The binder covers a patch of a DNA invertase-like protein where helices offer hydrophobic side chains beside a cluster of charged ones, next to a strand and the loop that ends the chain shown.

Target sequence: MQIGYVRVSTNDQNTDLQRNALNCAGCELIFEDKISGTKAERPGLKKLLRTLSEGDTLVVWKLDRLGRSMRHLVVLVEELRERGINFRSLDGCY

Starting design, an 81-residue minibinder: SLMTEREIQRFIRRMERLARRVGRPIRVYIFVGRKDGRVVYTFMLARRRESLLGYKTSERELRDRLRDAREEIKRRYLGLQ

Predicted starting complex, target first:
């Protein structure tokens, strides 16, 4: 199953564009988090990570929307790899 | 000069061979992105959920950054200069 993740702002008029891009890429389920000026929590991402199973693919719109830092991003992609979960960015990867 | 896709794939293979020489499961991640209409690369070397090296870099700098990363791994784990 392909499962998508987006981060949205209350003032971001591109929210529908992000969801449409993930739907077109074949995502059947999309988790989201709101960008908060004071909060760093990502309950949508936590729920997504609990929902993912071996053989699933996590699809993100852009890499910058997923990781807060290089270190956080490495931890995430390594966890996905260890769980047998594929990772894909719509911008592309090698 | 800009790296081609073929050159990027060759680098990945060279890093996989280097990881075997050092006896460690070093993994290479290269993601393409765009920022302000320009192509940006996110390059990461990782082992066991630990970042060994990482860069966000431009198309123009990618070749040099990847070369430097490979040489740093050689220095850390093989003692080469």
């Amino acid at each position: 199953m392909q499962i998508g993740y987006v981060r949205v702002s209350t003032n971001d008029q591109n929210t529908d564009l992000q969801r449409n891009a993930l739907n077109c890429a074949g995502c059947e389920l999309i988790f989201e988090d709101k960008i908060s000026g004071t909060k760093a929590e990502r309950p949508g991402l936590k729920k997504l990570l609990r929902t993912l199973s071996e053989g699933d693919t996590l699809v993100v719109w852009k890499l910058d929307r997923l990781g807060r830092s290089m270190r956080h991003l490495v931890v995430l992609v390594e966890e996905l790899r260890e769980r047998g979960i594929n990772f894909r960015s719509l911008d592309g990867c090698y | 000069s800009l790296m081609t896709e073929r050159e990027i794939q060759r680098f990945i293979r060279r890093m996989e061979r280097l990881a075997r020489r050092v006896g460690r499961p070093i993994r290479v991640y290269i993601f393409v992105g765009r920022k302000d209409g320009r192509v940006v690369y996110t390059f990461m070397l990782a082992r066991r959920r630990e970042s060994l090296l990482g860069y966000k870099t431009s198309e123009r700098e990618l070749r040099d950054r990847l070369r430097d990363a490979r040489e740093e791994i050689k220095r850390r784990y093989l003692g080469l200069q």

All structures here are computational predictions, and all outcomes come from scoring their interfaces, not from measurement. Each design is built on and compared with the template, the best design so far, which is initially the starting sequence.

What does Ala46Arg do in the binder's second strand?

Prediction: Computed binding goes down sharply. Ala46 rests against the target's Glu78, but with arginine the binder cannot be placed reliably. Although the opposite charges could attract, the long side chain probably lacks room.

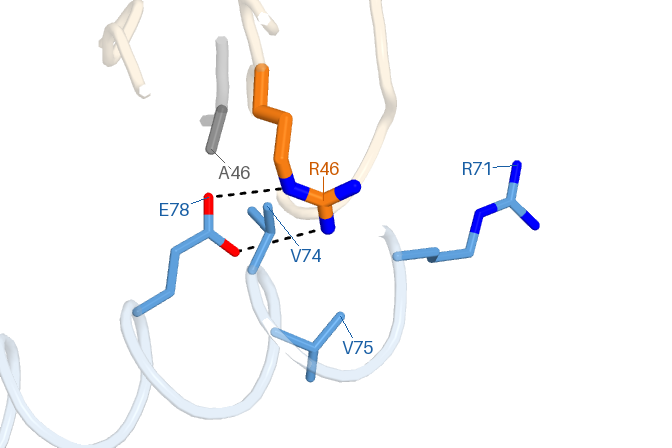
Ala46Arg, with the old side chain gray, the new one orange, and target residues Arg71, Val74, Val75 and Glu78 blue. In every panel, a dashed line is a polar contact in that particular model; some don't hold up in repeat predictions, and the text doesn't count them.

How does Tyr29Ile, in the binder's first strand, fare?

Prediction: Predicted affinity is much lower. Tyr29 lies against target Val77 and Glu78 and hydrogen-bonds to the latter. Isoleucine has neither the reach nor the hydroxyl, which may explain why no dependable complex emerges.

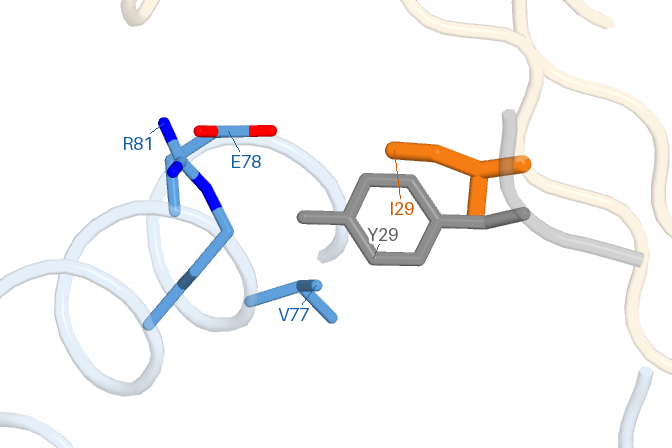
Tyr29Ile beside target Val77, Glu78 and Arg81.

What follows from Arg49Ser in the loop after the binder's second strand?

Prediction: It is predicted to impair binding severely. Arg49 makes a backbone hydrogen bond to target Glu78, lies along Glu78, Glu79 and Glu82, and forms a salt bridge with Glu82. The variant's placement is uncertain, plausibly because short, neutral serine cannot complement this acidic patch.

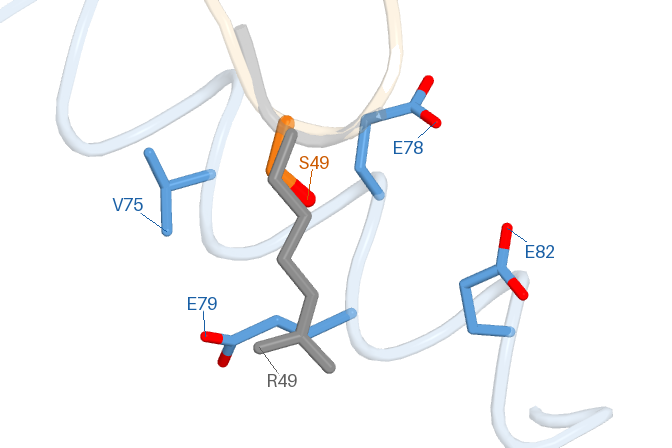
Arg49Ser with target Glu78, Glu79 and Glu82.

What happens with Tyr29Thr in the first strand?

Prediction: The design underperforms badly in silico, with no trustworthy binding mode. Threonine has a hydroxyl, but probably holds it too near the backbone to replace tyrosine's bond to target Glu78.

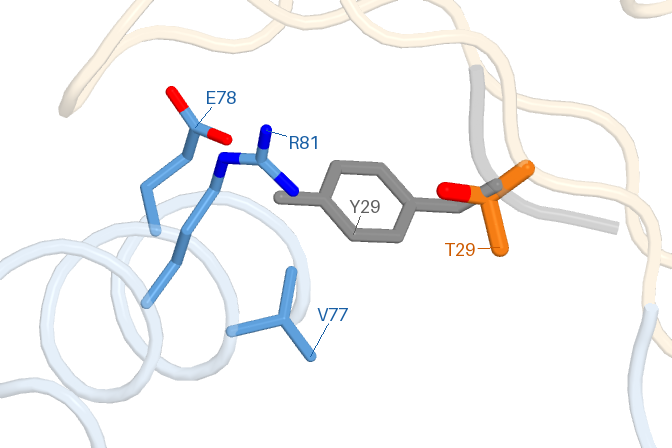
Tyr29Thr, overlaid on the template's pose, near target Val77, Glu78 and Arg81.

And Tyr29Met at the same position?

Prediction: It is far inferior by the score, and its docking is unresolved. Methionine is long and flexible but lacks both ring and hydroxyl. Together, these substitutions suggest that target Val77 and Glu78 favor aromatic packing combined with a hydrogen bond.

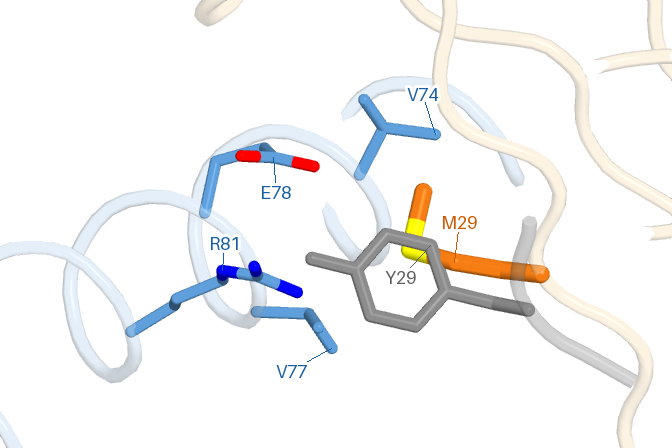
Tyr29Met among target Val74, Val77, Glu78 and Arg81.

What is the effect of Tyr41Leu in the binder's second strand?

Prediction: Computed binding drops steeply. Tyr41 only grazes target Tyr94, so its contacts do not explain why the complex becomes uncertain. The ring may support the binder's own fold.

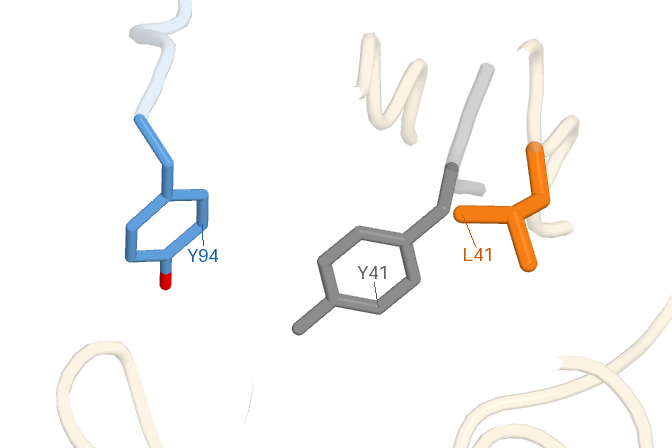
Tyr41Leu, superimposed on the template's pose, near target Tyr94.

How does the first strand respond to Phe31Met/Val32Tyr?

Prediction: Predicted affinity is far lower. Binder Phe31 nestles against target Leu63, Phe87 and Cys93, while Val32 pairs its backbone with target Gly92 and touches Tyr94. No reliable arrangement is found for the variant, and this design cannot separate the two substitutions.

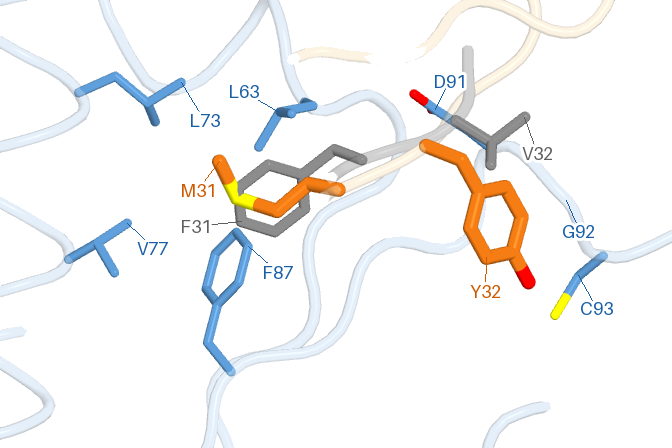
Phe31Met/Val32Tyr with target Leu63, Phe87, Gly92 and Cys93.

What does Ile8Leu change in the binder's first helix?

Prediction: It is predicted to impair binding. Ile8 contacts target Tyr94, whereas the leucine variant has no well-defined position on the target. Since the two side chains are isomers, shape probably matters here beyond hydrophobicity.

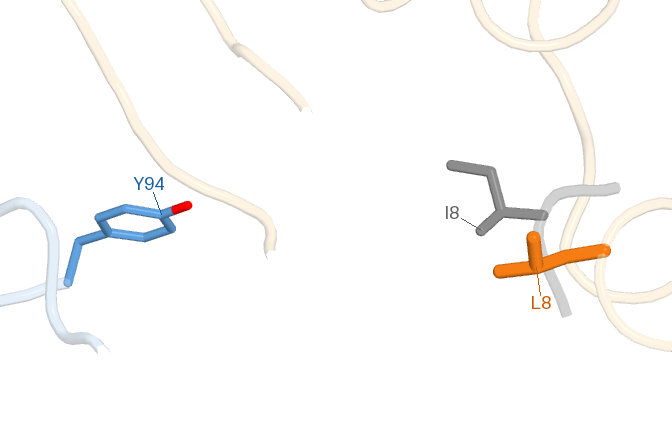
Ile8Leu next to target Tyr94.

How does the binder's loop substitution Arg48Phe compare?

Prediction: It underperforms in silico. Arg48 makes a backbone hydrogen bond to target Glu78, which phenylalanine could in principle keep, yet the modelled complex is doubtful. The contacts leave this unexplained.

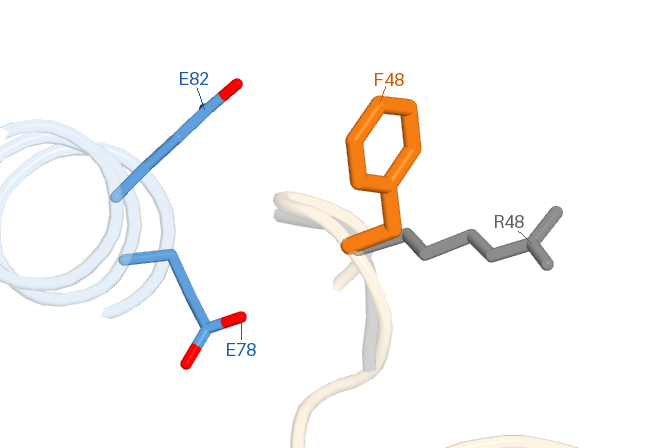
Arg48Phe near target Glu78 and Glu82.

What comes of Gly33Ser in the binder's first strand?

Prediction: Computed binding goes up, and this design becomes the template. Glycine brushes target Asp91, and serine only brushes Asp91 and Leu63. Nearby, however, binder Arg34 gains backbone hydrogen bonds to target Lys62 and Asp91, and binder Phe31 reaches Leu73, although binder Ser51 loses its packing against Val74. Serine may steady the strand, being less flexible than glycine.

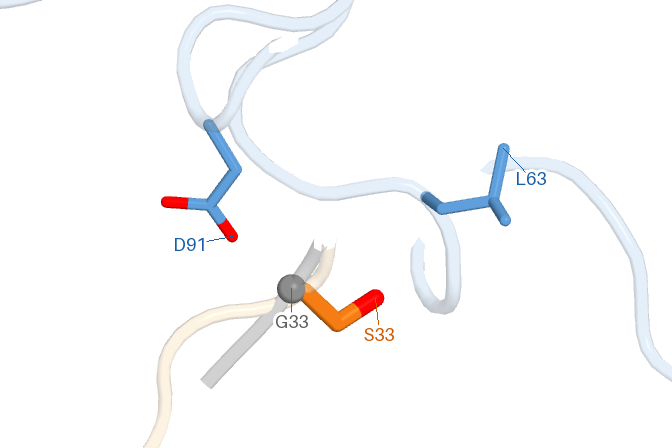
Gly33Ser with target Leu63 and Asp91.

What about Arg27His, earlier in that strand?

Prediction: Predicted affinity is higher, so His27 joins Ser33 in the template. Arg27 forms a salt bridge with target Glu78 but puts its positive charge near target Arg81. Histidine hydrogen-bonds to Glu78 and still lies against Arg81, while binder Tyr29 gains packing and a hydrogen bond with Arg81. Relief of repulsion plausibly outweighs the lost salt bridge.

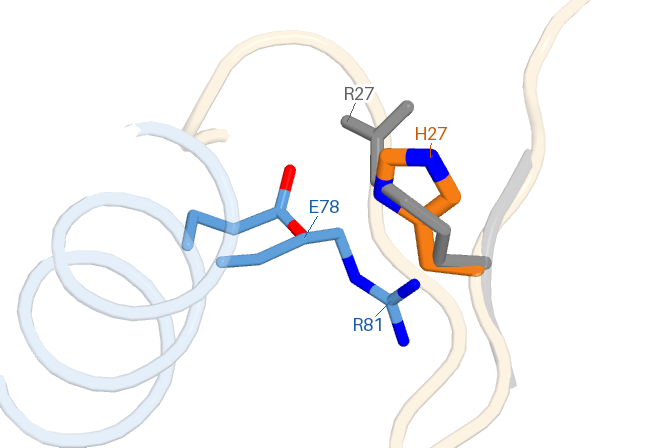
Arg27His beside target Glu78 and Arg81.

How does Met44Leu/Glu50Val, in the binder's second and third strands, perform?

Prediction: It is markedly inferior by the score and yields no credible docking. Met44 spans target Met70, Leu73 and Val74, whereas Glu50 hardly meets Val74. Branched leucine may fit that surface poorly, but neither substitution is tested alone.

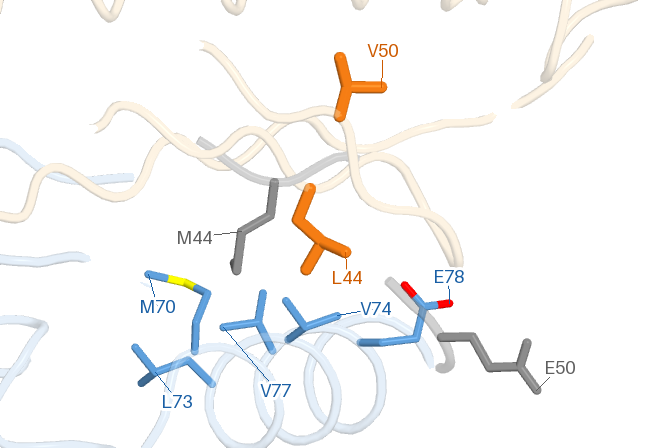
Met44Leu/Glu50Val with target Met70, Leu73 and Val74.

What does His27Trp do in the first strand?

Prediction: Computed binding falls a long way. Histidine's hydrogen bond to target Glu78 and packing against Arg81 give way to an uncertain complex. Tryptophan also avoids a positive charge, but is probably too bulky here.

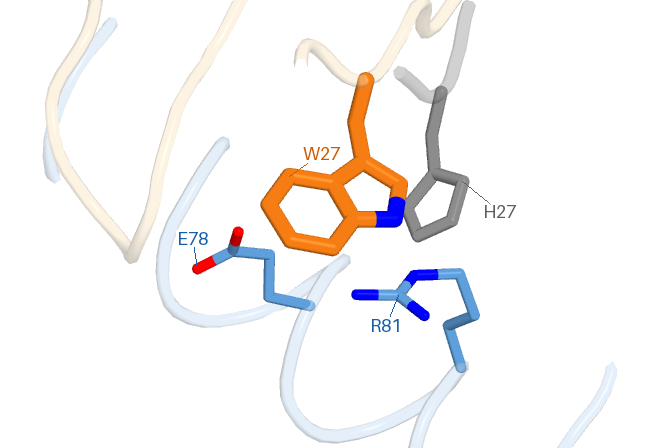
His27Trp near target Glu78 and Arg81.

Where does Val32Gln, in the same strand, leave the design?

Prediction: Predicted affinity is lower. Glutamine keeps the backbone hydrogen bond with target Gly92 but loses valine's packing against Gly92 and Tyr94. Binder Arg34 also loses its hydrogen bond and packing with target Asp91. Valine's preference for strands may help align this edge.

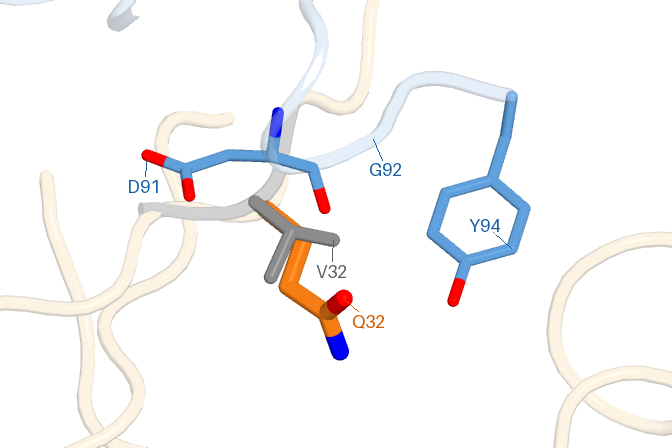
Val32Gln alongside target Asp91, Gly92 and Tyr94.

What happens when the first strand carries Phe31Met without its earlier partner?

Prediction: It is predicted to impair binding greatly. Phe31 contacts target Leu63, Leu73, Phe87 and Cys93, and with methionine no convincing placement remains. A flexible chain may fill this hydrophobic site poorly, which could also account for the result of Phe31Met/Val32Tyr.

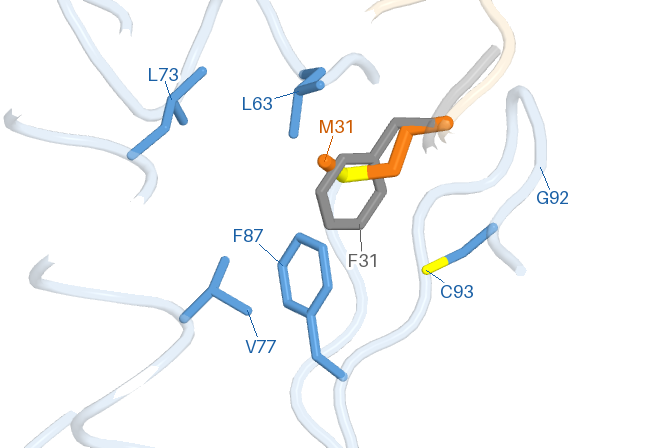
Phe31Met among target Leu63, Leu73, Phe87 and Cys93.

How does Phe31Ile/Ser51Leu, in the binder's first and third strands, fare?

Prediction: It outperforms the template in silico, and both substitutions are kept. Ile31 retains contact with target Leu63, Phe87 and Cys93 but not Leu73. Where Ser51 only skims target Val74, leucine presses against Met70 and Val74. Binder Val32 also trades packing with target Tyr94 for Asp91. Added hydrophobic coverage may help, and isoleucine may hold its shape better than methionine, but the gain cannot be assigned to either alone.

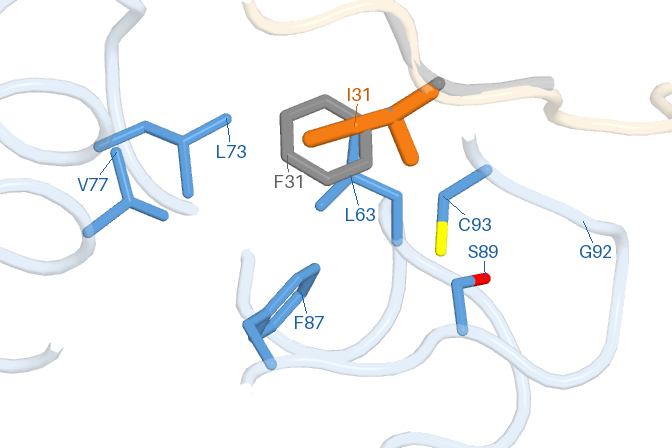
Phe31Ile with target Leu63, Leu73, Phe87 and Cys93.

The best design overall carries Arg27His/Phe31Ile/Gly33Ser/Ser51Leu and is far superior to the start by the score, with a confidently predicted interface.

Final sequence: SLMTEREIQRFIRRMERLARRVGRPIHVYIIVSRKDGRVVYTFMLARRRELLLGYKTSERELRDRLRDAREEIKRRYLGLQ

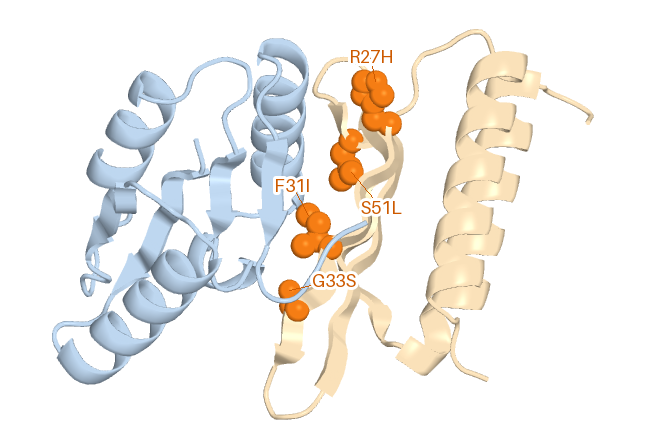
The final complex, with the target pale blue, the binder pale orange, and side chains that differ from the start as orange spheres.

Against this target, the predictions favor a binder strand that pairs, through the backbones of Ile30 and Val32, with target Tyr94 and Gly92. They prefer valine to glutamine at binder position 32, serine to glycine at 33, and isoleucine to leucine at 8. The target's hydrophobic surface is best covered by binder Ile31 together with Leu51, alongside Met44. Around target Glu78, Arg81 and Glu82, they favor a compact hydrogen-bonding histidine at binder position 27, tyrosine at 29, small alanine at 46 and a long, positive arginine at 49.

They disfavor methionine at 31, tryptophan at 27, arginine at 46, and nonaromatic replacements at 29. Binder Tyr41 and Arg48 are also best retained, even though their side chains show little direct contact with the target.